Q: What is the target?

A: It is an EfeO-type cupredoxin-like domain-containing protein from Streptomycetaceae. The site is a patch of loops, and the binder is a nanobody.

Q: Here is the target: MRNFVRTALAVATVALFATATGGCSGGGGGTAPTTSRPPTHAGSPSASGPSATPPAAGRITIKDYAFKPAALVVRPGAAVTVVNQDSVTHNVTATGGRVFATGSIKPGARATFTAPAKPGAYPYFCSIHPYMKAVLTVRP

And the starting nanobody: EVQLVESGGGLVQPGRSLTLSCAASGFTVSSRSMGWYRQAPGKQRELVAAIEGGSTHYADSVKGRFTISRDNAKNSIYLQMNSLRPEDTALYYCAAYDDDANEHFWGQGTQVTVSS

Structure prediction before any mutation:
Amino acid sequence: MRNFVRTALAVATVALFATATGGCSGGGGGTAPTTSRPPTHAGSPSASGPSATPPAAGRITIKDYAFKPAALVVRPGAAVTVVNQDSVTHNVTATGGRVFATGSIKPGARATFTAPAKPGAYPYFCSIHPYMKAVLTVRP
Amino acid sequence: EVQLVESGGGLVQPGRSLTLSCAASGFTVSSRSMGWYRQAPGKQRELVAAIEGGSTHYADSVKGRFTISRDNAKNSIYLQMNSLRPEDTALYYCAAYDDDANEHFWGQGTQVTVSS
């Protein structure tokens, strides 16, 4: 019986905001009753929210085969940076395997993942060293 | 094709020593995080010792009694087990971590039984 711990590789995505100048929608042709009109050129992103919460930068430090802090609290969707200060490879893998994972983080390296959007407690571990465990708590 | 073949298990009396060997093929032992794990009846598989590069790590229950080592020329890792206790009775597995799949490759295991 083969015991696989199969973890989907989750790539932390850094969203680059690009300013795009769309042309006017206008295109004409069309029959009014059969199609919705496309939106007029939507400017890119207006980050117009008053929120002082770009995803809060959470930080996990790996040292001495431990995650620090053992209980980190972040906002939904926060960018979490993981810094490996050990001389061996580690990772961050959500328990259950599907919510977040960094993949391997070599000695001295770092990786980033996006915290879940849904509030709650998310246990995680190093899949290379499964006894290394901690919890990420997501609160609005 | 990755293979890990453990050997060296057996029945020994408490206080004696054993050396386990794990011969690897399909990769070089120096290129991966590797380790020895064990599973006692009715218990979950647990780490015994890990090796990566020049760094080693041991479970508290074996620290000071067990030594993991690597021989790059023989493409093998070893576990020297001294001062064996009945609690060390388990099926011992060699493991290598696969970064691409985020999982371990496992050997078939070698049985160690410590009994008077």
């Amino acid at each position: 019986m083969r015991n696989f711990v199969r973890t989907a590789l989750a790539v932390a995505t850094v969203a680059l905001f690009a300013t795009a100048t769309g042309g006017c929608s206008g295109g004409g042709g069309g029959t009014a009753p059969t199609t919705s009109r496309p939106p007029t050129h939507a400017g890119s992103p207006s980050a117009s929210g008053p929120s002082a919460t770009p995803p809060a930068a959470g930080r996990i430090t790996i040292k001495d085969y431990a995650f620090k802090p053992a209980a980190l609290v972040v906002r939904p969707g926060a960018a979490v940076t993981v810094v490996n200060q050990d001389s061996v490879t580690h990772n961050v893998t959500a328990t259950g395997g599907r919510v977040f994972a960094t993949g391997s983080i070599k000695p001295g390296a770092r990786a980033t993942f996006t915290a879940p959007a849904k509030p709650g407690a998310y246990p995680y571990f190093c899949s290379i060293h499964p006894y290394m465990k901690a919890v990420l708590t997501v609160r609005p | 094709e990755v293979q890990l073949v453990e050997s060296g298990g057996g029945l020994v009396q408490p206080g004696r020593s054993l050396t386990l060997s794990c011969a690897a093929s399909g990769f070089t032992v120096s290129s991966r995080s590797m380790g020895w794990y064990r599973q006692a009846p009715g218990k979950q598989r647990e780490l015994v010792a890990a090796i990566e590069g020049g760094s080693t790590h041991y479970a508290d229950s074996v620290k000071g009694r067990f030594t993991i080592s690597r021989d790059n020329a023989k493409n093998s890792i070893y576990l020297q087990m001294n001062s064996l206790r009945p609690e060390d009775t388990a099926l011992y597995y060699c493991a290598a971590y696969d970064d691409d799949a985020n999982e371990h490759f496992w050997g078939q295991g070698t049985q160690v039984t410590v009994s008077s």

How do they meet?

A: All structures and binding effects here are computed, and only experiments could confirm them. Numbering runs sequentially along each chain, without an antibody scheme.

In the binder's CDR2, E52 and S55 hydrogen-bond to target T89 and S87 respectively, while H57 rests on target Y65. In CDR3, Y97 and D99 hydrogen-bond to target S127 and S104 respectively, and Y97 and H104 lie against target I128. Framework Y37 bonds to the backbone of that isoleucine, and L47 touches target Y131.

Q: What does S33I+S55H do?

A: Predicted affinity rises, making this mutant the incumbent, the design that further edits build on. In CDR1, I33 packs against target I128, which serine only grazed. H55 trades a hydrogen bond for packing on target S87 and V88. The pose shifts, and either edit could be responsible.

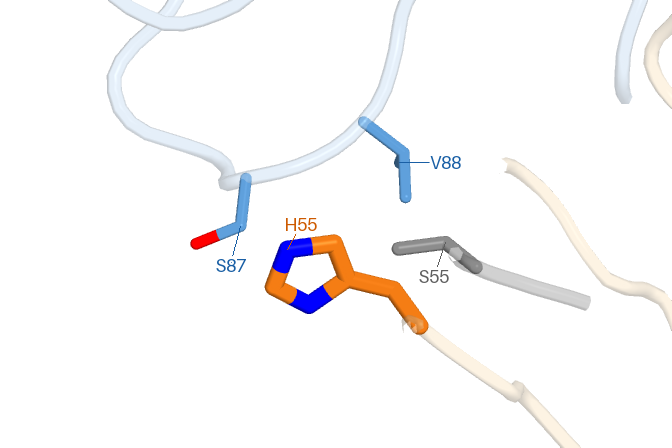
S55H beside target S87 and V88, with the old side chain gray, the new one orange and target residues blue. Only one of the repeated predictions is pictured each time, with dashes for its possible hydrogen bonds; the text counts only contacts that most of the models share.

Q: And I33A+N102L on top of that?

A: The pair is predicted to stabilize the complex and is carried forward. Local contacts don't explain why: A33 gives up most contact with target I128, and CDR3's L102 only brushes target S127, as asparagine did. The shifted pose may matter, since E52 leaves target T89 to hydrogen-bond with target H129, while Y37 and H57 reach target Y131.

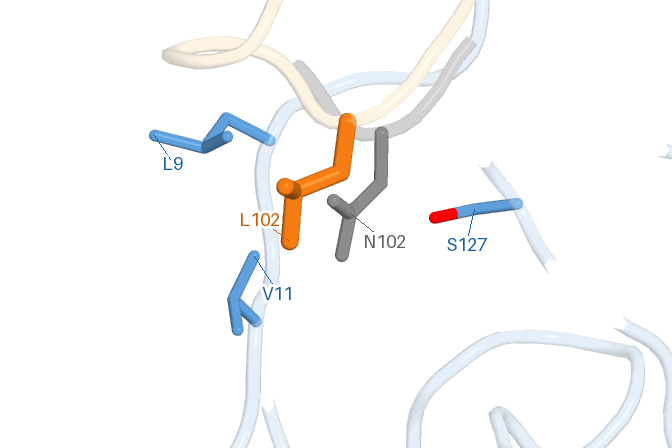
N102L with target L9, V11 and S127, the old binder overlaid on the new pose.

Q: What about E52F?

A: Predicted affinity falls sharply. Glutamate touched target V88 and bonded to target H129, whereas this mutant has no reliable pose. A bulky ring unable to make that bond probably fits poorly here.

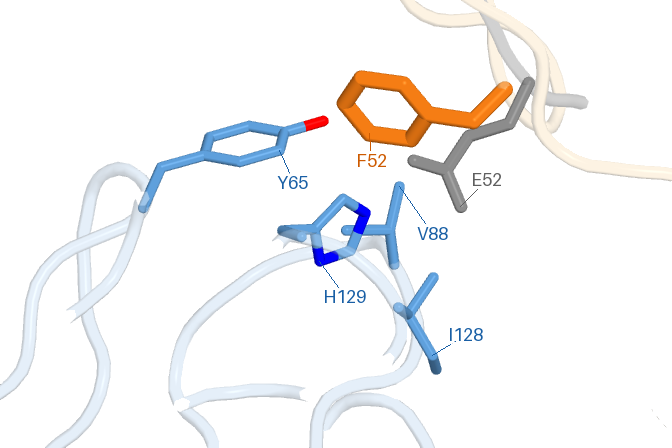
E52F overlaid on the earlier pose, near target V88 and H129.

Q: How does H57I+A101I fare?

A: It is predicted to destabilize the complex. H57 lay against target Y65 and Y131, but isoleucine keeps only Y65. CDR3 position 101 makes no lasting contact either way, so losing the histidine ring is the likelier cause.

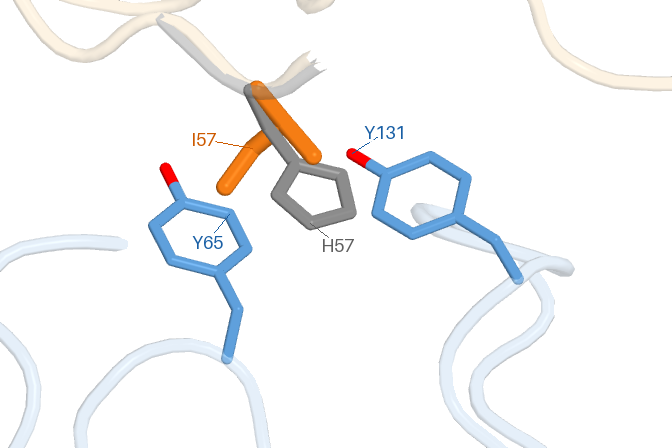
H57I with target Y65 and Y131, the old binder overlaid on the new pose.

Q: And H55R+T56I?

A: Predicted affinity falls. R55 leaves target V88 for target Y65 and a salt bridge with target D64, while position 56 stays out of contact. H57 loses target Y65, Y37 loses target Y131, and H104 loses its hydrogen bond to the target I128 backbone, which may outweigh the new charge pair.

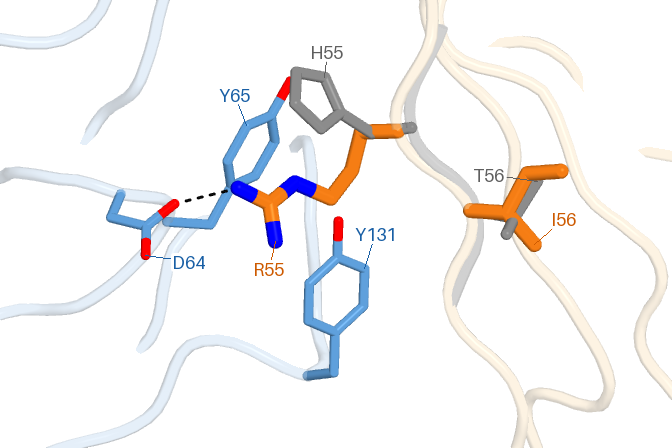
H55R+T56I with target D64, Y65 and Y131, the old binder overlaid on the new pose.

Q: What happens with Y97L+A101S?

A: There is a large fall in predicted affinity. Leucine still touches target I128 but loses tyrosine's packing and hydrogen bond at target S127, a plausible cause. S101 makes no steady contact, and CDR2's contacts rearrange as the pose moves.

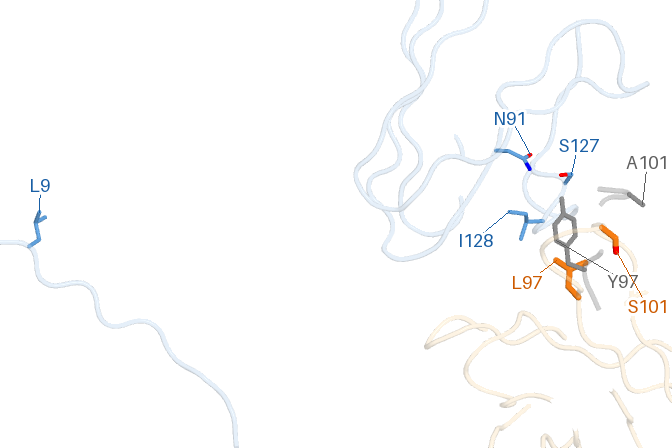
Y97L+A101S near target N91, S127 and I128.

Q: And Y97L+L102W?

A: This too is predicted to destabilize the complex greatly. W102 finds target T93 and R98, and L97 lies against target I128 and P130. The added packing apparently cannot replace the bond to target S127.

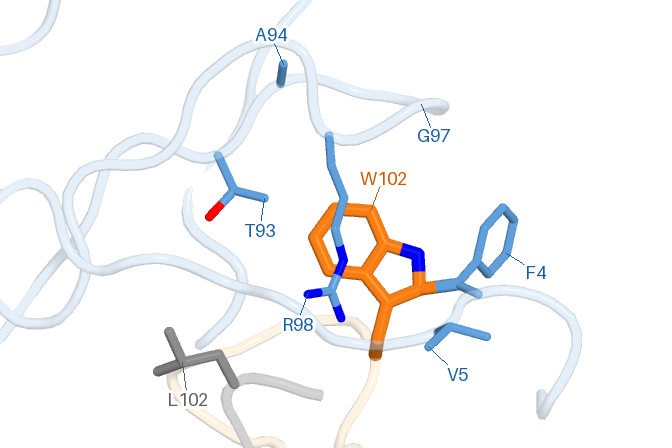
L102W near target T93 and R98, the old binder overlaid on the new pose.

Q: What does E52Y+D100P give?

A: Predicted affinity falls steeply, and no dependable pose emerges. Tyrosine may crowd the place where glutamate met target H129, echoing E52F. D100 had no steady contact, though proline could also distort CDR3.

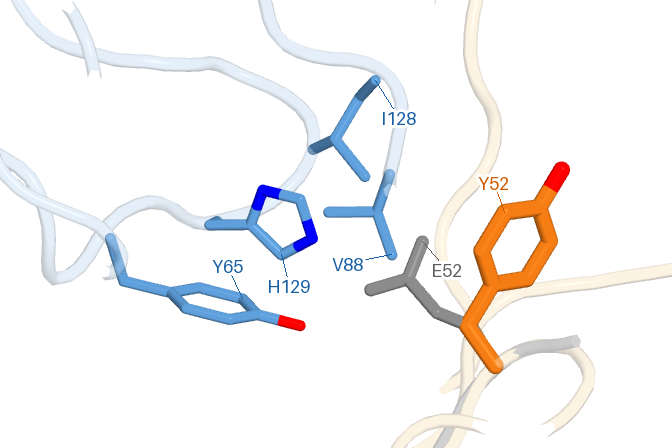
E52Y overlaid on the earlier pose, near target V88 and H129.

Q: How about H57V+A101M?

A: The mutant loses predicted affinity. Valine keeps target Y131 but not Y65, and M101 makes no lasting contact. Although E52 and H55 pick up target Y65, a branched aliphatic side chain again seems a poor substitute for the flat ring at 57.

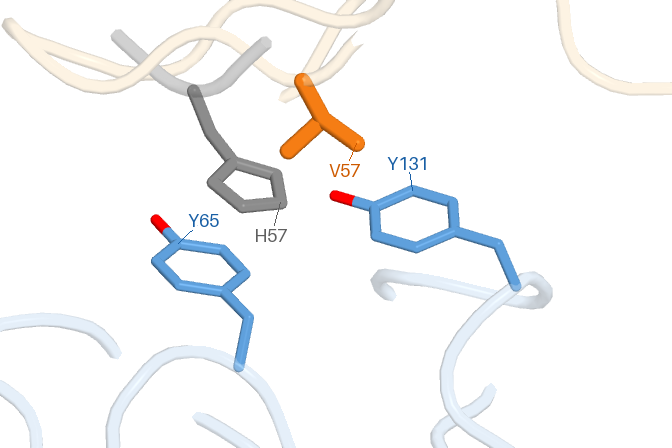
H57V beside target Y65 and Y131.

Q: And H55Q+Y97A?

A: Strong destabilization of the complex is predicted. Q55 moves from target V88 to Y65, while A97 retains target I128 but loses S127. H104's backbone hydrogen bond also goes, so several losses may contribute.

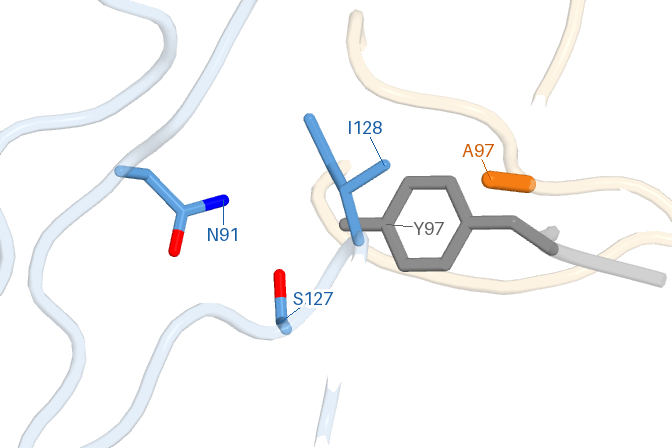
Y97A with target N91, S127 and I128.

Q: What does Y97F do alone?

A: Predicted affinity falls a long way. The ring still packs against target S127 and I128, but the hydrogen bond to S127 disappears, as does E52's to target H129. Only the hydroxyl is removed, which suggests that it anchors a polar arrangement that packing alone cannot hold.

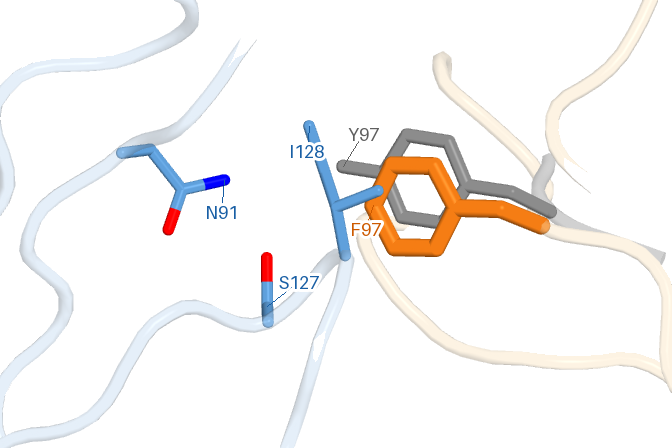
Y97F beside target N91, S127 and I128.

Q: And E103R?

A: Predicted affinity is essentially unchanged, so the incumbent stays. This CDR3 glutamate only skimmed target R6 and T7, and arginine finds no steady partner. Charge here seems to matter little.

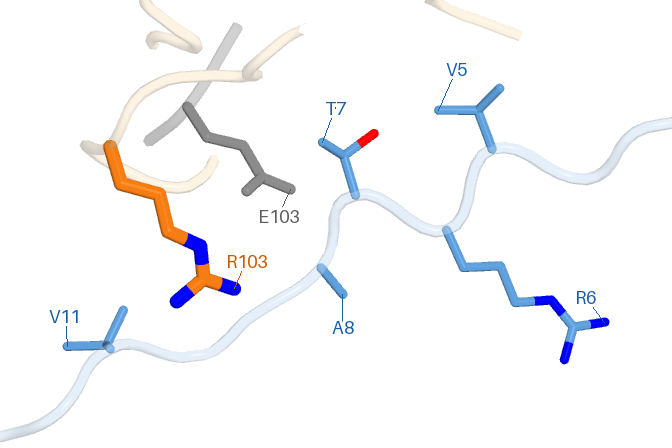
E103R near target R6 and T7.

Q: What about H55L+E103Y?

A: It is predicted to destabilize the complex severely. H55 had rested on target V88 and E103 was peripheral, but the mutant cannot be placed reliably, so contacts do not reveal which edit hurts.

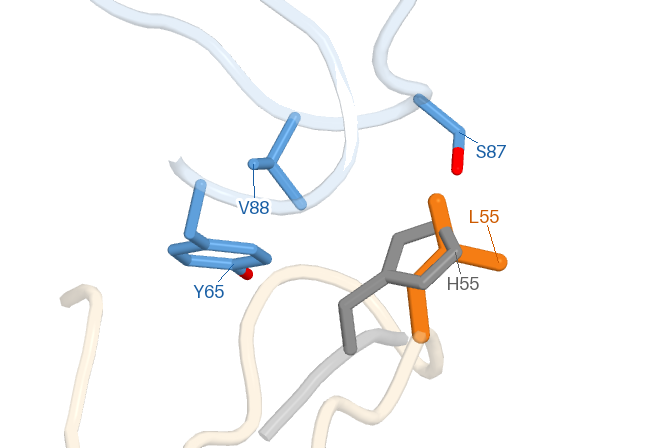
H55L with target Y65, S87 and V88.

Q: How does H57M+Y97L compare?

A: Predicted affinity falls far below the incumbent's, with no trustworthy pose. The edits remove both the ring that met target Y65 and Y131 and the hydroxyl that bonded to target S127, and the losses may compound.

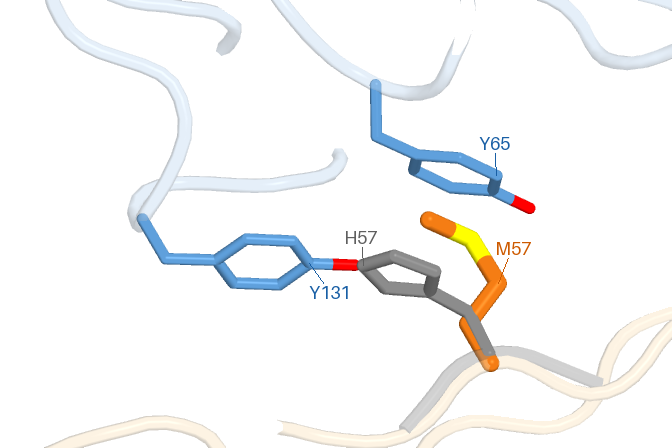
H57M overlaid on the earlier pose, beside target Y65 and Y131.

Q: And E103Y+H104M?

A: A heavy fall in predicted affinity follows, and the binder's placement is uncertain. H104 packed against target I128 and P130 and made a backbone hydrogen bond that methionine's side chain is unlikely to replace. Yet both mutants containing E103Y fare badly, so the tyrosine may share the blame.

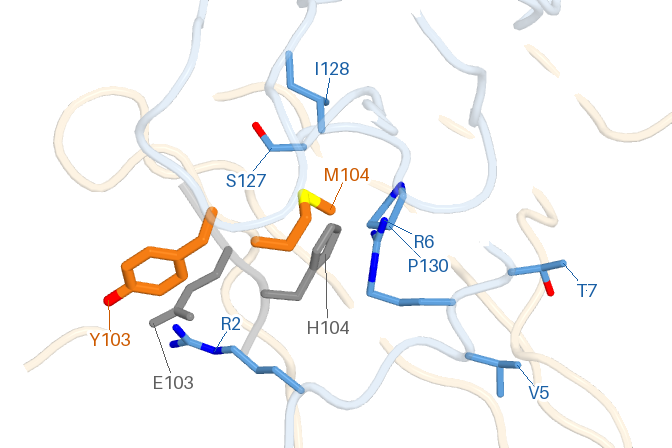
E103Y+H104M with target R6, T7, I128 and P130.

Q: What does E52D do?

A: Predicted affinity rises, and this mutant becomes the incumbent. Aspartate keeps the hydrogen bond to target H129 and packs against it instead of target V88. In the shifted pose, H55 moves from target V88 to Y65, which H57 releases, and Y37 leaves target Y131. The same charge on a shorter arm may let CDR2 sit more snugly.

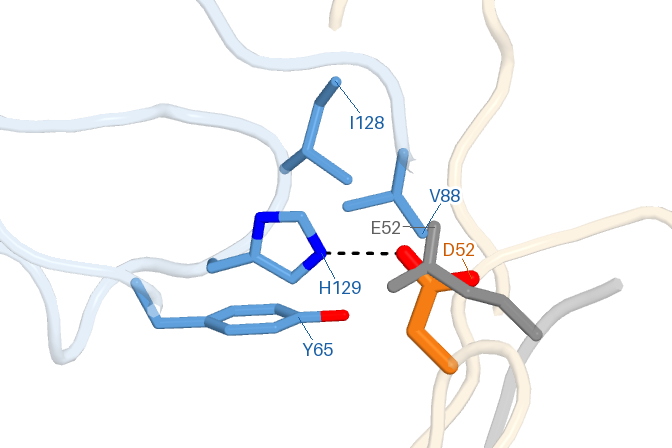
E52D among target Y65, V88, I128 and H129.

Q: And H55G+Y97F from there?

A: The pair is predicted to destabilize the complex strongly. Glycine gives up H55's packing on target Y65 and its hydrogen bond to target Y131. F97 loses the bond to target S127, and D52 no longer packs against target H129. Y97F was costly alone, so glycine's share is unclear.

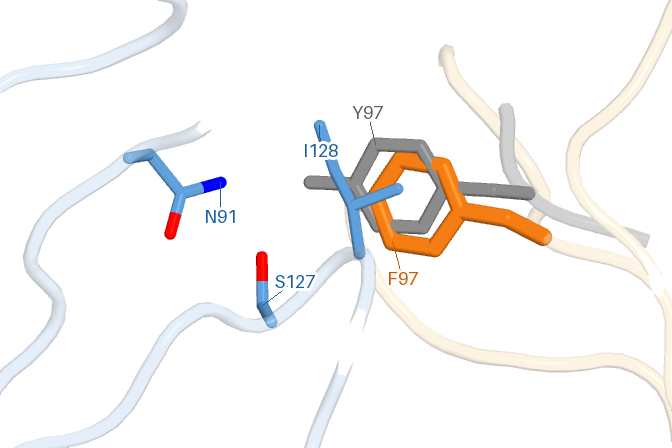
Y97F near target N91, S127 and I128.

Q: What about H55F+Y97W?

A: Predicted affinity falls. F55 lies against target Y65 and Y131, and W97 against target S127 and I128, but neither keeps its predecessor's hydrogen bond. New bonds from D99 to target S104 and from H104 to the target I128 backbone may soften the loss.

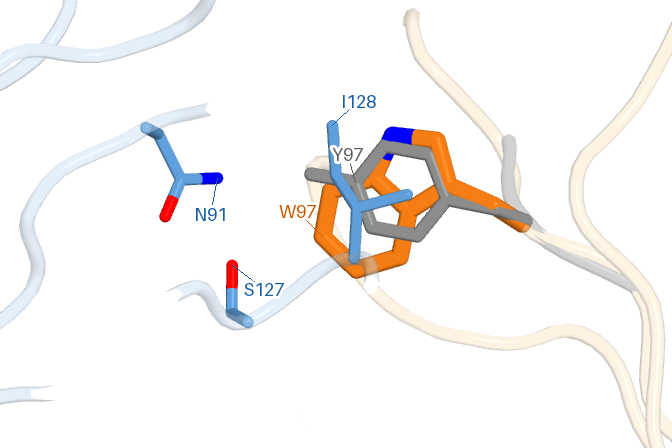
Y97W with target N91, S127 and I128, the old binder overlaid on the new pose.

Q: Which design comes out best overall?

A: The one carrying S33A+E52D+S55H+N102L relative to the start. Its predicted affinity is far higher, and its interface is modelled with confidence.

Its sequence is: EVQLVESGGGLVQPGRSLTLSCAASGFTVSSRAMGWYRQAPGKQRELVAAIDGGHTHYADSVKGRFTISRDNAKNSIYLQMNSLRPEDTALYYCAAYDDDALEHFWGQGTQVTVSS

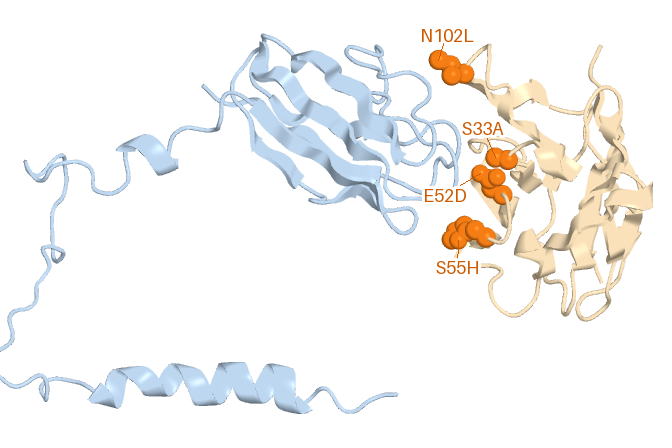
The final complex, target pale blue and binder pale orange, with side chains that differ from the start as orange spheres.

Q: So what does this target want from a binder?

A: The predictions favor side chains that pack and hydrogen-bond at once. The clearest is tyrosine at binder position 97, with its ring on target I128 and its hydroxyl at target S127. They also favor a short acid at 52 facing target H129, and histidine at 55 against target Y65 and Y131. Binder H57 and L47 on target Y131, and H104 on target P130, complete the interface, though the evidence for the histidines comes from paired edits and L47 is never varied.

They disfavor aromatic bulk at 52, branched aliphatic residues at 57 and, especially, losing the hydroxyl at 97. A new salt bridge or extra packing at the rim is not predicted to make up for disturbing the central contacts.